Fitting a nanobody to anti-sigma F factor

This site on anti-sigma F factor from Thermoanaerobacter pseudethanolicus poses a mixed chemical problem. Greasy side chains lie among charged and polar groups on helices, loops and a strand, and a binder must cover the former without leaving the latter short of partners.

The target sequence is: MEYTNMMELNFLSKSQNESFARTVVAAFAAQLDPTIEEIADIKTAVSEAVTNCIIHGYENKIGIITIKAFISGNKITIEVIDEGKGIEDIEKAMQPLFTTRLEEERAGMGFTVMQTFMDELEVESTPGKGTLVRMTKYIGSDK

The starting nanobody is: DVQLVESGGGLVQPGGSLRLSCAASGFTFSDYAMGWFRQAPGKEREFIGAISHNGKTKFYAISEKGRFTISRDNSKNTLYLQMNSLRPEDTAVYYCAKSVDRLFSPNIEYDYWGQGTLVTVSS

Predicted complex (target, then binder):
Amino acid sequence: MEYTNMMELNFLSKSQNESFARTVVAAFAAQLDPTIEEIADIKTAVSEAVTNCIIHGYENKIGIITIKAFISGNKITIEVIDEGKGIEDIEKAMQPLFTTRLEEERAGMGFTVMQTFMDELEVESTPGKGTLVRMTKYIGSDK
Amino acid sequence: DVQLVESGGGLVQPGGSLRLSCAASGFTFSDYAMGWFRQAPGKEREFIGAISHNGKTKFYAISEKGRFTISRDNSKNTLYLQMNSLRPEDTAVYYCAKSVDRLFSPNIEYDYWGQGTLVTVSS
């Protein structure tokens, strides 16, 4: 992946680290002079991705969550990686865009929410080996 | 009538690449999510991945360091599967499928299927 700046963050899959992680990513993204709305979108998407690692990837166990972020031009790419159990039933991982947040948390992994707030979303998952979520946002392209 | 016609399959050596195409007709292609599946001899059909109607969201149930890439060109009504670094275990008939919805979602159904294209990876 080509980039002009990058960061990598590693932390334990404890719930208190979710707010830490989204704050670090927001600070990194600030280099692109995003709007308040663009920053909020990024923070929400990162929060959902990290929550997936904690609740679905690792469940009752503690593991390592890795976030990599890459800047190239006006583009930020954020990868959230766990080595947990992976997604065994991909159809349960997605919810319709009109699904409420509570229903998404009970039935799926909030990928529809991430898809709403980021410009691109890619998910790679292997049962028993973990999940990589890659989210991309182009700063300054929104209206 | 909905039709999905896969092409681009064939015999390839290990380590090679293929790009499969799925030509779609009989529906508004840009309104629907699409999926790729494969079935090896004697195996159950396996989900490979899916792509949203506008191409902005992709899901990969089989992840081998990004060897497979799904894309679409809505101006050509065509879905693609780029396969790189092919291995003998990738030998299968590959199918494209039309979903009933715009986005890949938990209860997504595939209502139409192509007839498949054979990919053989062998020396």

All structures and binding effects here, however plausible, are computed rather than measured. Numbering runs sequentially along each chain, not by an antibody scheme, and residues belong to the binder unless marked as the target's.

At the start, K56, K58 and Y60 form backbone hydrogen bonds along the target strand at L121, V123 and S125. F47 and F59 cover target I90, while F104 and P106 in CDR3 meet target M94. Each candidate adds swaps to the reference, the best design so far.

Problem: Is T57S+S105D harmful or helpful?

Solution: Helpful, by prediction, and it becomes the reference. In CDR2, S57 still leans on target Q115 but gives up threonine's hydrogen bond to it and its contact with target L121. In CDR3, D105 only grazes target M94, as serine does. The binder resettles, and the F104 backbone gains a hydrogen bond to target Q115. Neither swap can be credited alone.

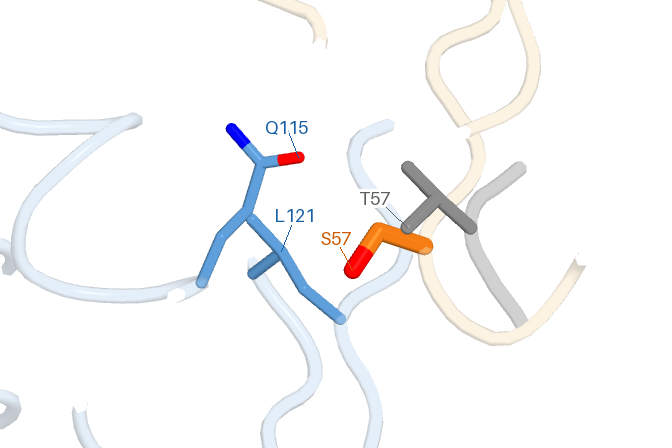
T57S beside target Q115 and L121, with the old side chain gray, the new one orange and target residues blue. Throughout, dashed lines are the polar contacts of just the one model drawn; only those that persist from model to model count as bonds in the text.

Problem: Is S57T+N107D worth synthesizing for tighter binding?

Solution: No, it is predicted to bind worse. T57 recovers contact with target L121, and CDR3 position 107 stays marginal, now near target R106. As the binder moves, L103 leaves target Q115, a loss that may outweigh the gains.

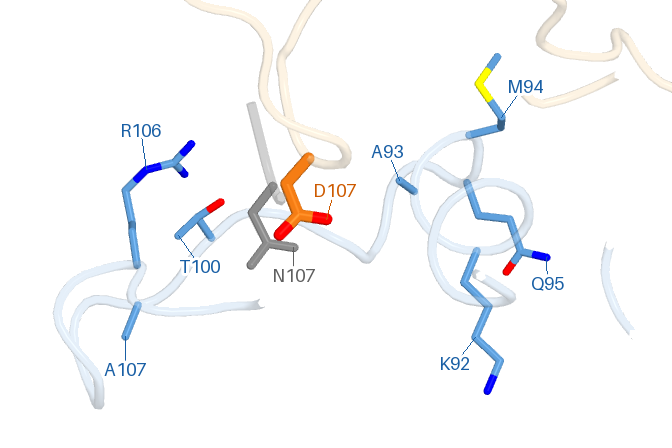
N107D with target residues including A93, M94, T100 and R106.

Problem: Does K56R+N107F+I108T hurt binding?

Solution: No, it helps in the model, and all three swaps carry forward. Where asparagine hardly reaches the surface, F107 settles against target I87, D89, I90, L102, E105 and M109. R56 in CDR2 keeps the backbone bond to target L121, position 108 remains unengaged, and L103 gains target T112. Burying the new ring is a plausible cause, though it is not tested alone.

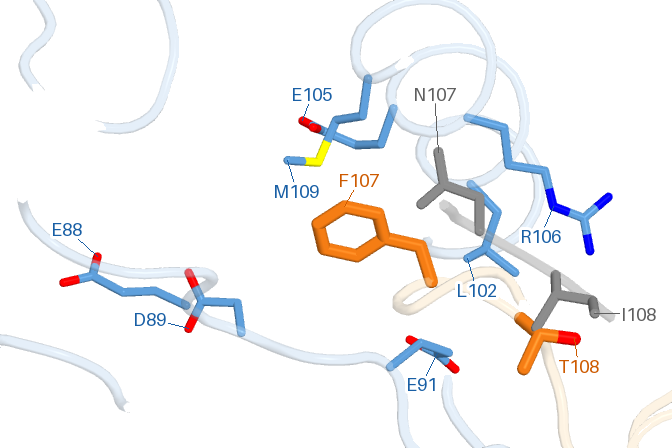
N107F+I108T with target residues including D89, L102, E105 and M109.

Problem: A quick check on P106F+F107D+T108Q: gain, loss, or wash?

Solution: A predicted wash, so the reference stays. F106 spreads over much of the patch that F107 vacates, D107 forms a salt bridge with target R106, and Q108 reaches target M94. R56, however, loses its backbone bond to target L121. The trades seem to cancel.

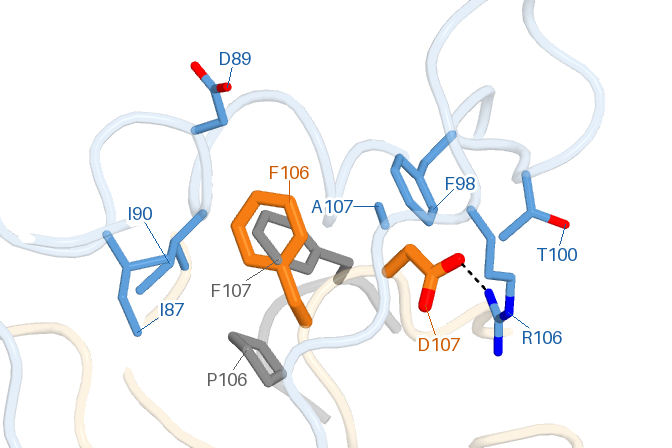
P106F+F107D with target residues including I87, I90, F98 and R106.

Problem: In the model, does D101S+E109P tighten or loosen the complex?

Solution: It loosens it. In CDR3, D101 pairs with positively charged target R106, whereas neutral S101 finds no lasting partner. P109 meets target T99, but F104 loses target F111 and F107 loses target M109. Either the missing charge or a stiffer loop could be responsible.

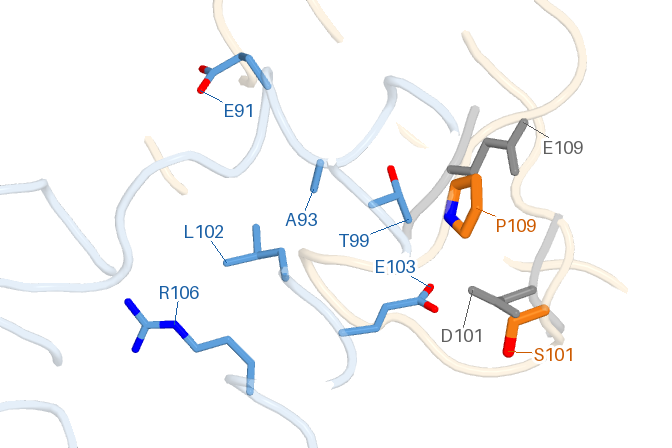
D101S+E109P with target residues including A93, T99 and R106.

Problem: If F104Y+P106F were built, would it beat the reference?

Solution: No, it is expected to fall short. Y104 holds on to target Q115 but not target F111, perhaps because a hydroxyl suits that greasy spot poorly. F106 exchanges target I87 and I90 for target L121, and L103 lifts off target T112 and Q115.

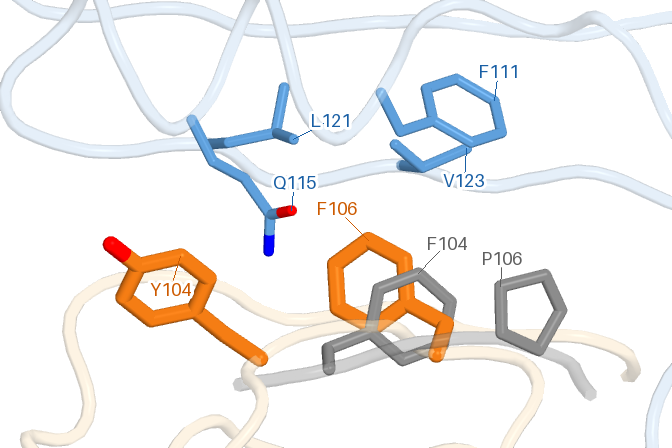
F104Y+P106F near target F111, Q115, L121 and V123, with the old binder laid onto the new pose.

Problem: Is K58I+E109N harmful or helpful?

Solution: Probably harmful, though the prediction is uncertain. I58 in CDR2 preserves the bonds to target L121 and V123, which use only backbone atoms. N109 picks up target F98, while L103 loses target T112. These contacts offer no clear explanation.

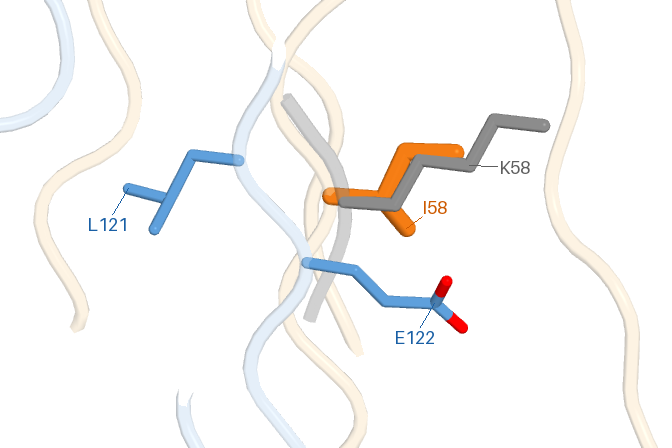
K58I beside target L121 and E122.

Problem: Would S57T+T108Q be worth making for a tighter grip?

Solution: No, its computed binding is worse. Serine and threonine here make the same contacts with target Q115 and L121, and position 108 stays free. Yet the binder shifts, parting L103 from target T112 and Q115, and F104 from target F111. The cost appears to be indirect.

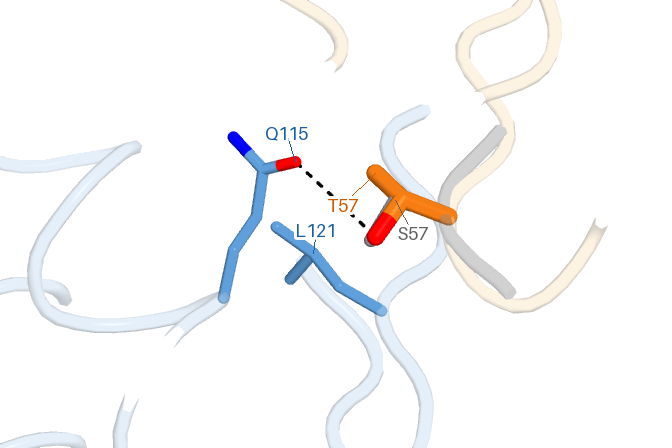
S57T beside target Q115 and L121.

Problem: Does S52Q+D101E hurt binding?

Solution: Yes, severely, according to the prediction. In the reference, S52 in CDR2 skims target Q115 and D101 pairs with target R106. Both swaps lengthen a side chain, so crowding is conceivable, but the candidate cannot be placed reliably enough to tell.

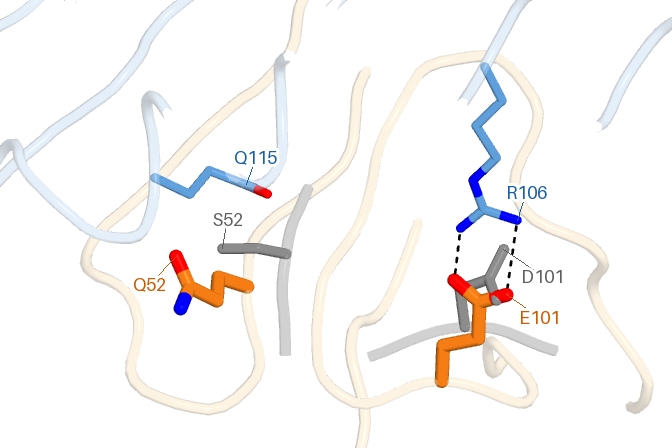
S52Q+D101E with target R106 and Q115.

Problem: Is F104L+Y110V a gain, a loss, or a wash?

Solution: A modelled loss. L104 retains the backbone hydrogen bond to target Q115 but lacks the ring's close fit against target F111 and Q115. V110, at the end of CDR3, newly contacts target M94, while L103 disengages. Being hydrophobic may not be enough at position 104.

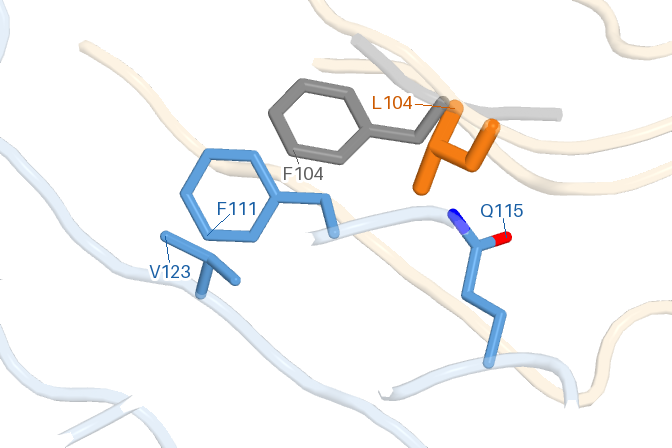
F104L near target F111, Q115 and V123.

Problem: Does L103G+P106M+T108Q tighten or loosen the modelled complex?

Solution: It loosens it greatly. Glycine has no side chain to replace leucine against target T112 and Q115, and neighboring F104 loses both target F111 and its hydrogen bond to target Q115. M106 keeps target I87 and F111 but drops target I90, and Q108 merely brushes target M94. A more flexible loop may hold F104 less well.

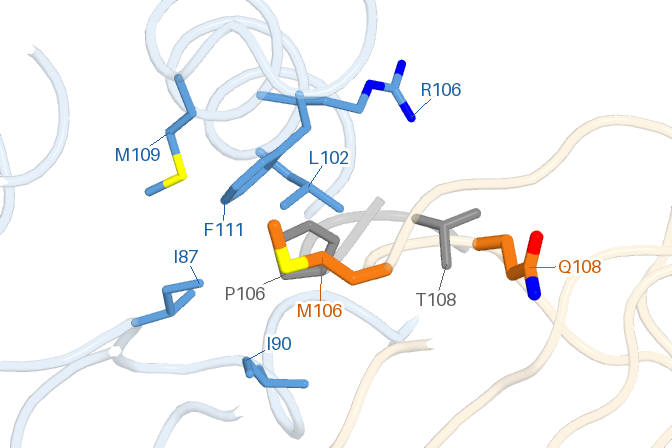
P106M+T108Q with target residues including I87, I90 and F111.

Problem: Assuming R56K+E109P were built, would it outdo the reference?

Solution: Probably not; they are predicted to be even, and the reference stays. K56 keeps the backbone bond to target L121 and adds contact with target E120, P109 sits at the fringe, and F104 loses target F111. Since proline is tolerated here, D101S becomes the likelier culprit in D101S+E109P.

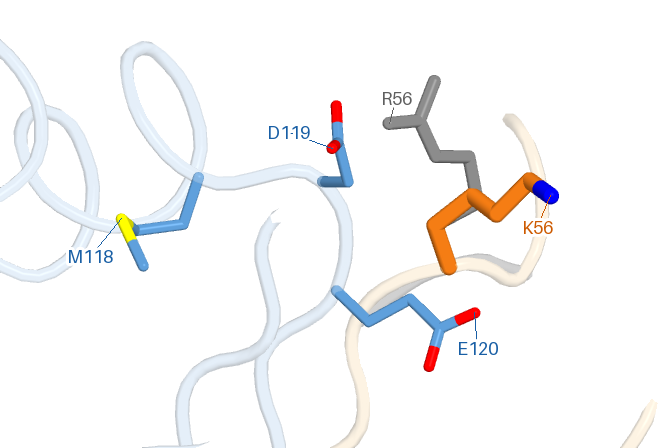
R56K near target M118, D119 and E120.

Problem: Is P106L+F107N harmful or helpful?

Solution: Helpful, the model suggests, and it becomes the reference. L106 rests on target I87, M109 and F111, trading proline's contact with target I90 for the methionine. N107 surrenders the ring's broad contacts, R56 loses its bond to target L121 and S57 gains one. In the new arrangement, D105 hydrogen-bonds to the backbone of target M109, G110, F111 and T112. A target helix begins there, and its exposed amide groups suit a carboxylate, which may more than repay the lost ring.

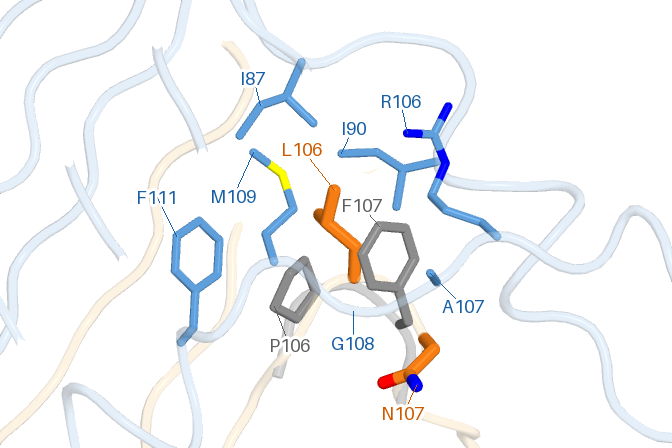
P106L+F107N near target I87, G108, M109 and F111, with the old binder laid onto the new pose.

Problem: Is L103G+D105N worth synthesizing for tighter binding?

Solution: No, it is predicted to bind far worse. G103 scarcely reaches target Q115, and N105 makes none of aspartate's bonds to the target backbone. F37 and F47 also slip off target M94 and I90, respectively. A neutral amide should suit the helix end less well, but L103G appears in an earlier steep loss too, so the blame cannot be divided.

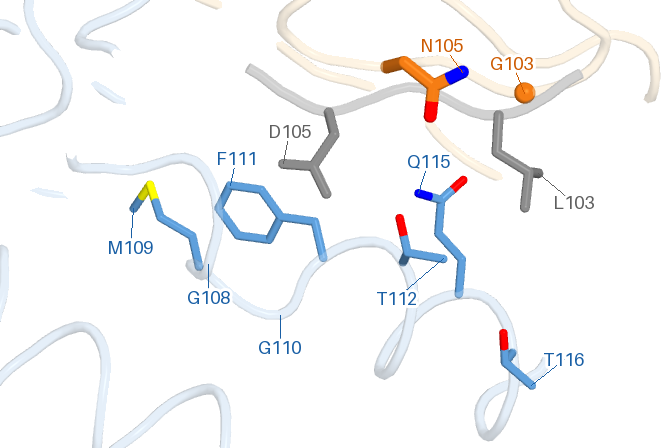
L103G+D105N with target G108 through T112, Q115 and T116.

Problem: Does K58L+L103Q+F104A hurt binding?

Solution: Yes, predicted binding suffers greatly. No trustworthy placement emerges, so only the old contacts offer clues. Alanine removes the ring lying against target F111, Q115 and L121, and glutamine makes position 103 polar. These seem likelier causes than K58L, since K58 binds through its backbone.

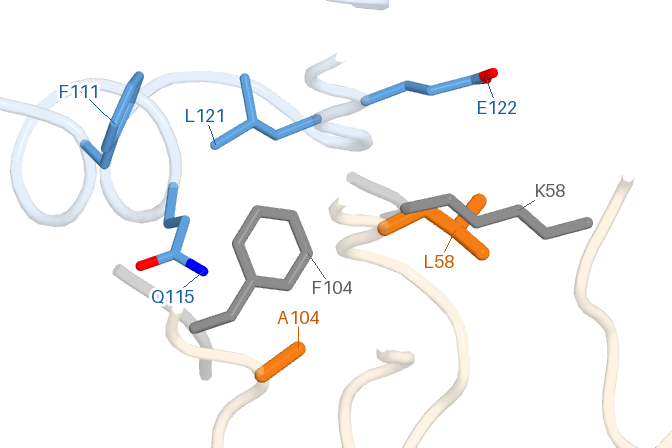
K58L+F104A with target F111, Q115, L121 and E122.

The best design overall is K56R+T57S+S105D+P106L+I108T, with position 107 back to asparagine. It is predicted to bind far better than the start.

Its sequence is: DVQLVESGGGLVQPGGSLRLSCAASGFTFSDYAMGWFRQAPGKEREFIGAISHNGRSKFYAISEKGRFTISRDNSKNTLYLQMNSLRPEDTAVYYCAKSVDRLFDLNTEYDYWGQGTLVTVSS

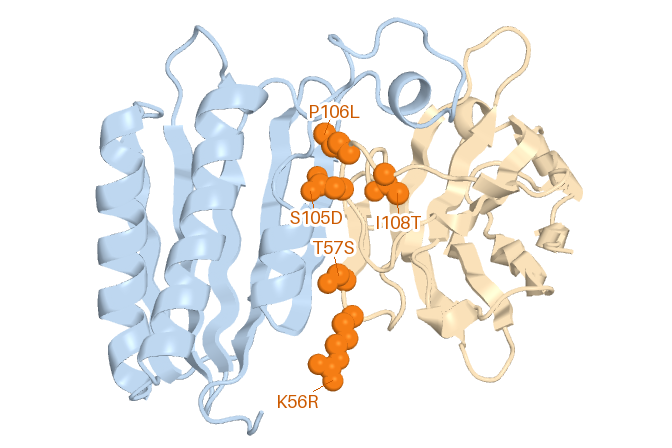
The whole final complex, with the target pale blue, the binder pale orange and side chains that differ from the start as orange spheres.

The predictions favor a binder that pairs its backbone at positions 58 and 60 with the target strand from L121 to S125, with a small serine at 57. They favor aromatic rings at 37, 47, 59 and 110 over the patch formed by target I87, I90, M94 and F111. In CDR3, they favor leucine at 103 against target Q115, phenylalanine at 104 against target F111, aspartate at 105 facing the helix end, and leucine at 106 against target I87 and M109.

Candidates with glycine at 103, threonine restored at 57, or a replacement for D101, F104 or D105 all fare worse in the model, although each carries other swaps too. Extra contacts at the rim are not favored when they come at the expense of this CDR3 core.